The target is a RelE/ParE family toxin from a type II toxin-antitoxin system of Flavobacterium. The site lies mainly along two of its helices and an adjoining strand, where aromatic and aliphatic side chains sit among charged ones.

Target sequence: MKKKGYTLEIKEEARLDIFESYYYYSELNKDLGIRFLKYIESTITDITVNPEHYQIKRSPYREAIVSKFPFVVVYQFTGNAIIVFSVFNTWRNPSKKPL

Starting binder, a 69-residue miniprotein: QQEGGGETEEERRRRRRLDREADRLSRRVVRLLDQRGASSSPSERDFLLDEAWDALQRKFRARAEAASL

Backbone model:
């Protein structure tokens, strides 16, 4: 049976995180910026396919690891909604995470 | 209908359309962000950021739908 569609909301902070990181990597190497966007996309696709796959790290928030880049996608899954709150650089102090 | 992993011909066609749409949106996101990076107009930068976000959201939806087929 095909999965029921989940709603996906990406909060403004997470949107800005993605684009600011794209500019950072793109300024170093254009292909690096493009690859960053691809891996973010892959991670969000994985979340939407199986939102309960990733561990709850700080209740009720889950963290999906972004392959090849030092980032996690911080999100919540409740009811039928997936809400992405931030895209956090894991080399930063975890106490500085917005959530 | 195929149990055990077969994809129907209709599902294959839909997946291909969604993947093509996502590829177009990927190029649009990069183009819009690059245009924004070259702009010194605050209102143009805001507009281009919003347009890039719209394209990225549509890309996310297309990829997610393709993966659920």
């Amino acid at each position: 049976m095909k999965k029921k569609g989940y709603t996906l909301e990406i909060k403004e902070e997470a949107r800005l995180d993605i684009f600011e990181s794209y500019y950072y990597y793109s300024e170093l190497n254009k292909d690096l910026g493009i690859r960053f966007l691809k891996y973010i996309e892959s991670t969000i696709t994985d979340i939407t396919v199986n939102p309960e796959h990733y561990q709850i790290k700080r209740s009720p928030y889950r963290e999906a690891i972004v392959s090849k880049f030092p980032f996690v996608v911080v999100y919540q899954f409740t009811g039928n909604a997936i809400i992405v709150f931030s895209v956090f650089n894991t080399w930063r102090n975890p106490s500085k995470k917005p959530l | 209908q195929q149990e055990g992993g077969g994809e129907t011909e209709e599902e294959r066609r839909r997946r291909r359309r969604l993947d093509r749409e996502a590829d177009r949106l990927s190029r649009r996101v990069v183009r819009l962000l690059d245009q924004r990076g070259a702009s010194s107009s605050p209102s143009e930068r805001d507009f281009l950021l919003d347009e890039a976000w719209d394209a990225l959201q549509r890309k996310f939806r297309a990829r997610a739908e393709a993966a659920s087929l």

All structures and binding outcomes here were computed, and none has been checked by experiment.

At the start, the binder's first helix placed L33 against target F19, Y22 and Y23, with D34 and R36 adding polar contacts. On its second helix, L49, A52, W53 and L56 gathered around target F19, while K59, F60 and R63 met target E41. Each step made two mutations in the parent, meaning the best design so far. Mutated positions always belong to the binder.

## Step 1: D34→E and L49→F

D34 on helix 1 had a hydrogen bond to target Y22 and a salt bridge with K30, and L49 on helix 2 lay against target F19. Predicted binding was far weaker, so the parent stayed.

The variant could not be placed reliably on the target. The longer glutamate may have spoiled the polar geometry, or phenylalanine may have crowded F19, but the two effects could not be separated.

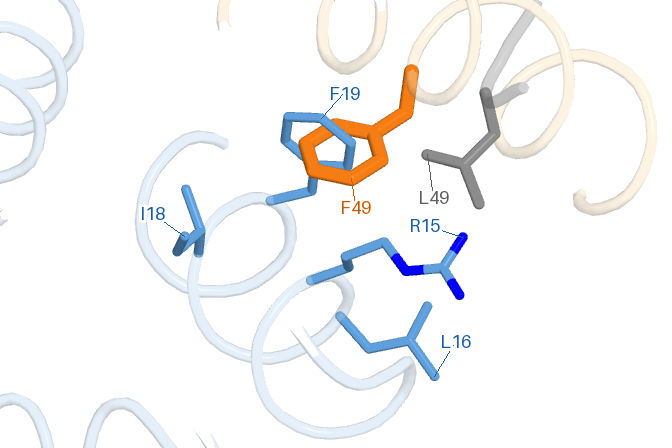
L49→F, with the variant overlaid on the parent's pose, showing the old side chain in gray, the new one in orange and target R15, L16, I18 and F19 in blue. Here and below, any dashes link polar atoms that lie close in one sampled model; the description keeps to bonds found in a majority of the models.

## Step 2: E11→Q and Q57→M

Neither E11 on helix 1 nor Q57 on helix 2 had a lasting contact with the target. The pair scored above the parent and was carried forward.

Q11 still made no contact, whereas M57 now rested on target I10 in the strand. Methionine's flexible, nonpolar chain suits an aliphatic surface, making it the likelier contributor, although it was not tested alone.

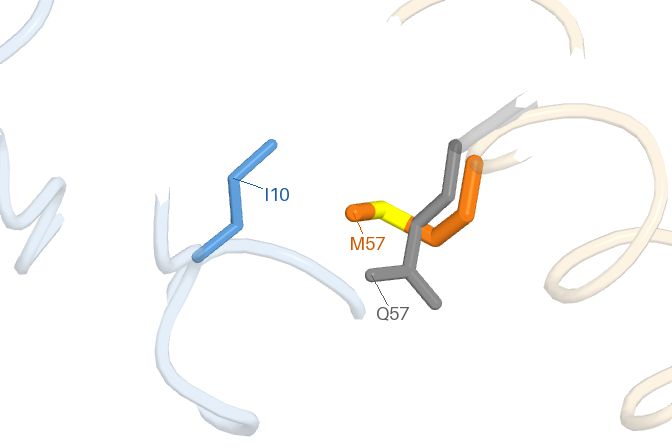
Q57→M beside target I10.

## Step 3: L49→I and R63→A

Both positions are on helix 2, where L49 contacted target F19 and R63, in this parent, only grazed target T45. The change was computed to be strongly unfavorable and was dropped.

No dependable pose emerged, so contacts could not explain the loss. Isoleucine's branching near the backbone might have fitted poorly, or removing arginine might have reduced the attraction to nearby target E41.

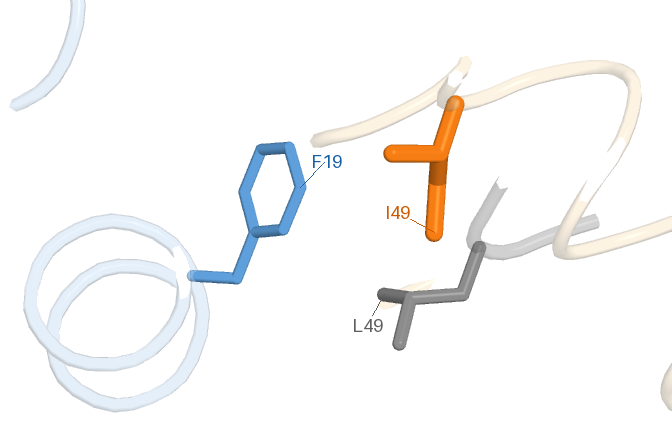
L49→I near target F19, with the variant overlaid on the parent's pose.

## Step 4: Q1→N and K59→V

Q1, in the N-terminal loop, had no steady partner. K59 on helix 2 lay against target E41 and formed a salt bridge with it. These mutations were predicted to boost binding greatly, and the variant became the parent.

N1 stayed free, and V59 still touched E41 without the charge pair. Elsewhere, binder S26 gained a hydrogen bond to E41 and binder F60 reached target I40. A compact valine may have let the helices settle together and left E41 available to serine. Exposed salt bridges often contribute little, because both partners are already well solvated.

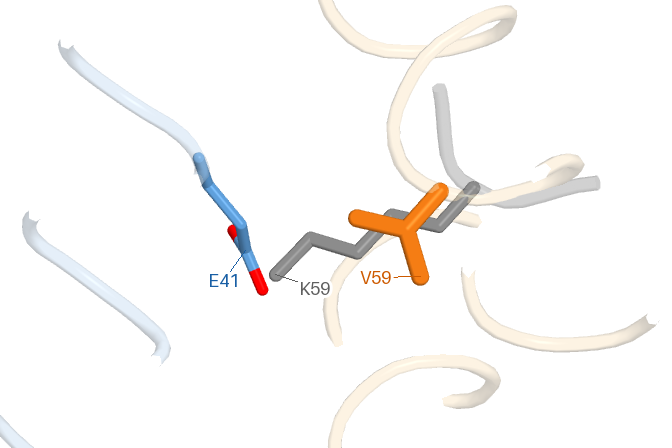
K59→V next to target E41.

## Step 5: R36→V and F60→W

R36 on helix 1 by now only brushed target Y23, while F60 on helix 2 sat among target I10, I40, E41 and I44. Predicted binding was essentially unchanged, and the parent was retained.

V36 was just as marginal. W60 gave up I40, reached L8 and T45, and hydrogen-bonded to the backbone of E41. Binder W53 and R63 also gained contacts, but A52 and L56 left target F19 and A64 left T48, so gains and losses may have cancelled.

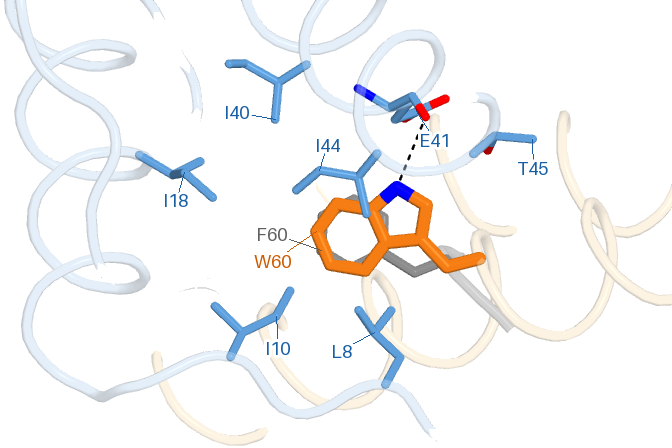
F60→W among target L8, I10, I18, I40, E41, I44 and T45.

## Step 6: E3→Y and F60→W

E3 in the loop had no stable contact, and F60 occupied its patch of target I10, I40, E41 and I44. The variant scored level with the parent and was set aside.

Y3 found no partner. W60 exchanged I40 for I18, and binder A52 and A64 again lost their contacts. The patch seemed to accommodate a larger ring, but at some cost to packing along the helix.

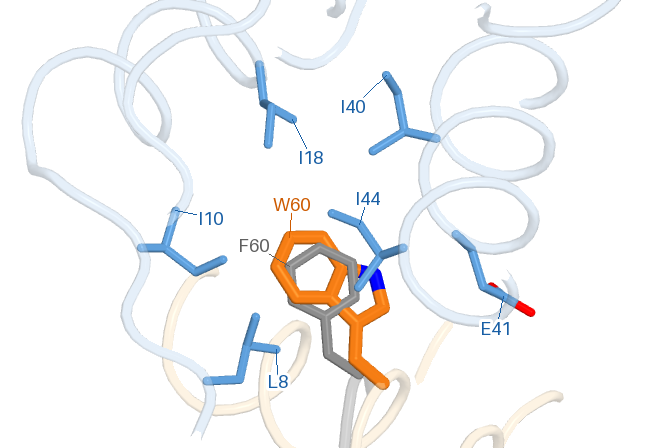
F60→W with target L8, I10, I18, I40, E41 and I44.

## Step 7: E3→K and L69→V

These positions are at opposite ends of the binder, with E3 off the interface and L69 just skimming target K3. The pair was computed to be neutral and was not kept.

Neither new residue held a contact, though binder R63 came to lie on target T45. Even a charge reversal apparently mattered little so far from the site.

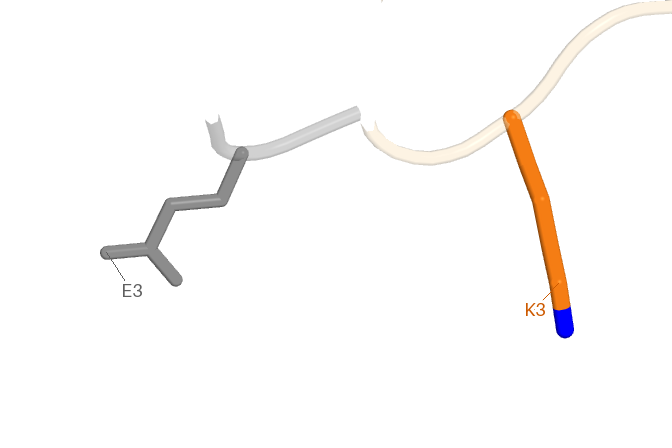
E3→K, with the parent overlaid on the new pose and no target residue near enough to draw.

## Step 8: V30→L and F60→Y

V30 on helix 1 nestled against target Y22 and I34, and F60 contacted target I10, I40, E41 and I44. This combination scored far below the parent and was discarded.

The binder adopted a different pose. L30 lay on target Y23, while Y60 moved to L37, K38 and E41, hydrogen-bonding to the last. The longer leucine may have failed to fit valine's space and displaced the binder, though this step alone could not assign the cause.

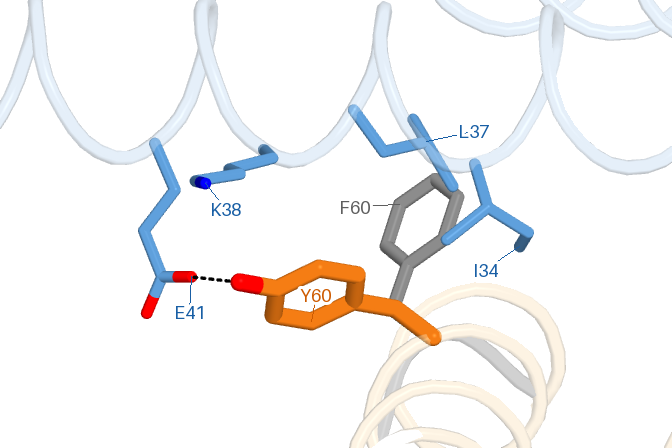
F60→Y with target I34, L37, K38 and E41, the parent overlaid on the new pose.

## Step 9: V30→A and S68→D

V30 spanned target Y22 and I34, and S68, at the end of helix 2, lightly touched target K3. Predicted binding was weaker, leaving the parent in place.

A30 kept Y22 but lost I34, and D68 leaned on K3. Binder M57 and A64 also lost their contacts with target I10 and T48. Alanine was plausibly too small, which together with step 8 suggested a valine-sized space at position 30.

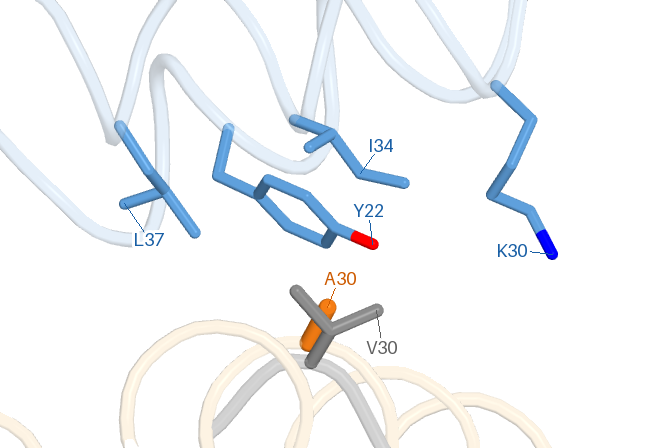
V30→A near target Y22, K30, I34 and L37.

## Step 10: E3→W and L33→M

E3 had no regular partner, whereas L33 on helix 1 touched target F19, Y22 and Y23, with a backbone hydrogen bond to Y23. The variant scored about the same as the parent and was not adopted.

M33 reproduced all of those contacts, and W3 added none. This aromatic cluster appeared to accept either medium-sized hydrophobic side chain.

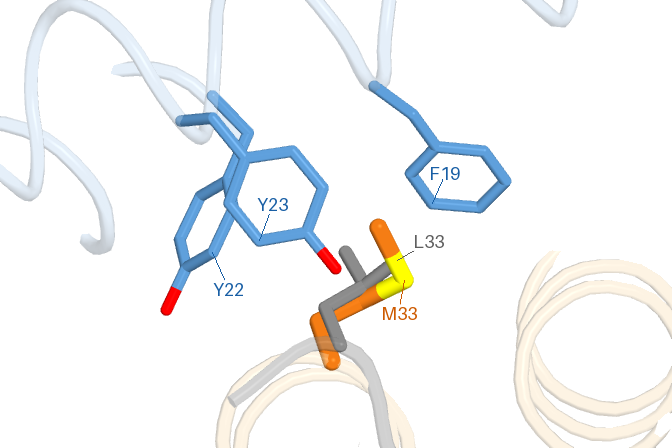
L33→M against target F19, Y22 and Y23.

## Step 11: L49→D and M57→Q

On helix 2, L49 covered target F19 and M57 covered target I10. Predicted binding hardly moved, and the parent stood.

D49 retained only a glancing contact with F19, Q57 left I10, and binder L56 also lost F19, while binder R36 settled onto target Y23. The contacts did not readily explain why losing so much nonpolar packing cost so little. Neither L49 nor M57 seemed essential in this parent.

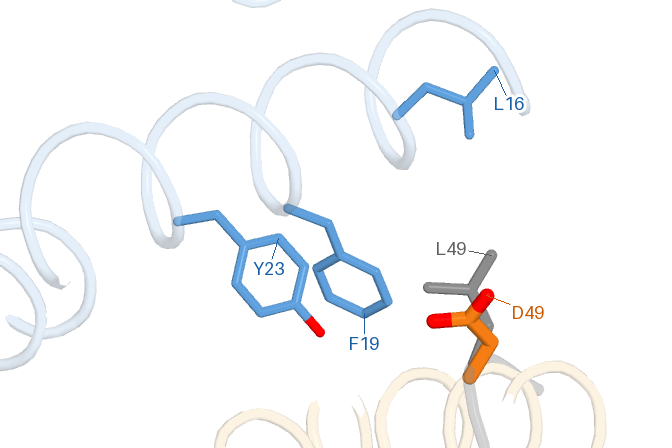
L49→D near target L16, F19 and Y23.

## Step 12: S68→W and L69→D

Both C-terminal residues made only faint contact with target K3. Their replacement was computed to make no real difference and was not carried forward.

W68 lay against target G5, and D69 had no lasting contact. Binder M57 and R63 gained target L8 and T45, while A64 lost T48. A large ring at this edge probably remained too exposed to add much.

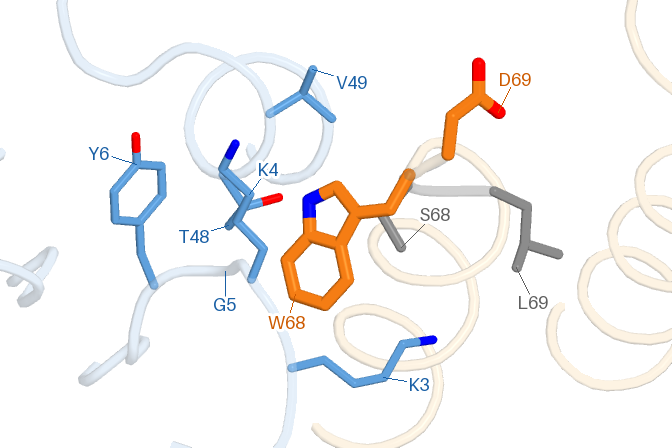
S68→W and L69→D with target K3, K4, G5, Y6, T48 and V49.

## Step 13: G4→A and A52→I

G4 in the loop was off the interface, and A52 on helix 2 sat against target F19. The mutations were predicted to diminish binding and were rejected.

A4 remained unengaged, and I52 still touched F19. Farther along, binder F60 lost target I40 as R63 gained E41 and T45. Extra bulk at position 52 may have nudged the helix out of its preferred fit.

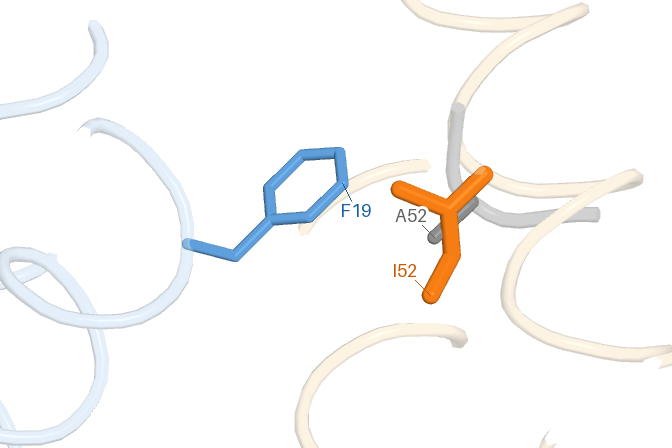
A52→I beside target F19.

## Step 14: L33→M and M57→F

L33 contacted target F19, Y22 and Y23, and M57 contacted target I10. The result scored on a par with the parent, which was kept.

M33 again preserved leucine's interactions, while F57 shifted from I10 to L8. Trading one aliphatic neighbor on the strand for another was probably an even exchange.

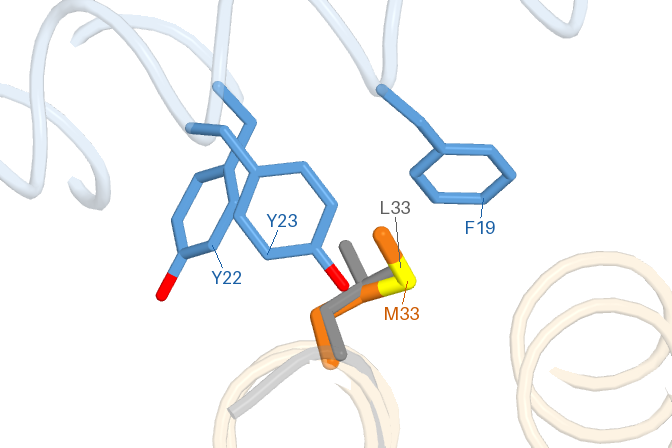
L33→M with target F19, Y22 and Y23.

## Step 15: E3→D and A67→L

E3 made no persistent contact, and A67, late in helix 2, scarcely reached target T45 and V49. Predicted binding stayed about level, so neither mutation was retained.

D3 stayed free. L67 made fuller contact with T45 and V49, and binder W53 and R63 gained target I18 and T45. However, binder F60 and A64 lost I40 and T48, which may have offset the added packing.

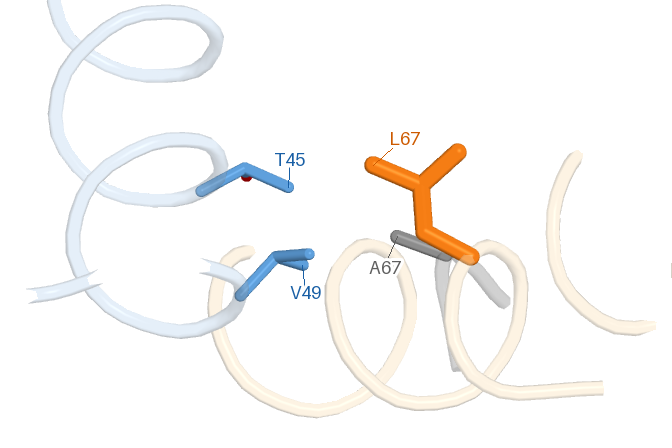
A67→L next to target T45 and V49.

## Step 16: E3→S and F60→Y

E3 lay outside the interface, and F60 rested on target I10, I40, E41 and I44. Predicted binding was stronger, and both mutations were kept.

S3 had no steady contact. Y60 exchanged I40 for L8, binder M57 also reached L8, and R63 lay against target E41 and T45. Since other substitutions at position 3 had accompanied no change, tyrosine was the likelier cause, perhaps by extending the packing toward the strand without tryptophan's bulk. This also pointed to V30→L, alone or in combination, as the trouble in step 8.

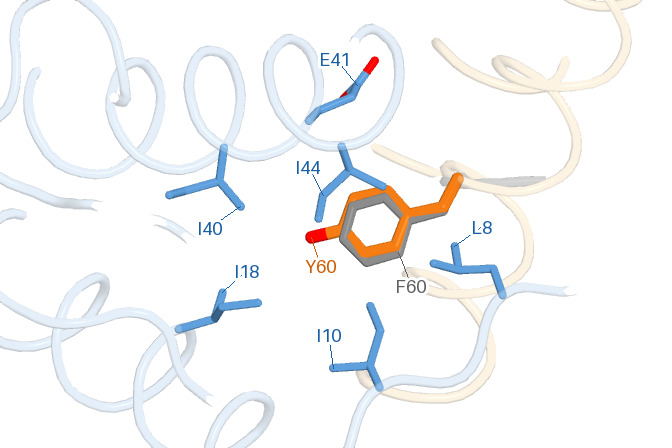
F60→Y among target L8, I10, I18, I40, E41 and I44.

## The resulting design

The best design overall came from step 16: NQSGGGETEEQRRRRRRLDREADRLSRRVVRLLDQRGASSSPSERDFLLDEAWDALMRVYRARAEAASL

It carried Q1→N, E3→S, E11→Q, Q57→M, K59→V and F60→Y, and it scored far above the start, with a confidently predicted interface.

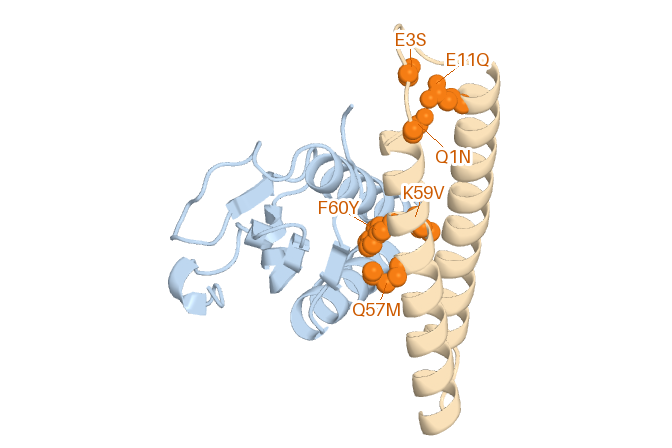
The final complex, with the target in pale blue, the binder in pale orange and side chains that differ from the start as orange spheres.

On binder helix 1, the predictions favored valine at 30 against target I34, and leucine or methionine at 33 against F19, Y22 and Y23. Polar contacts flanked these, from binder S26 to target E41 and from binder D34 to target Y22 and K30.

On helix 2, the favored design kept W53 and L56 on target F19, with a small alanine at 52. It placed methionine at 57 and tyrosine at 60 over target L8 and I10, with the tyrosine also reaching I44. Beside target E41 it had a compact valine at 59, leaving binder R63 to supply the salt bridge despite the nearby positive charge of target K38.

The predictions argued against resizing position 30 or enlarging 52. They also suggested caution in replacing D34 or R63, although both were changed only alongside L49, where phenylalanine and isoleucine accompanied large losses and aspartate did not. Extra bulk at the binder's ends brought no predicted benefit.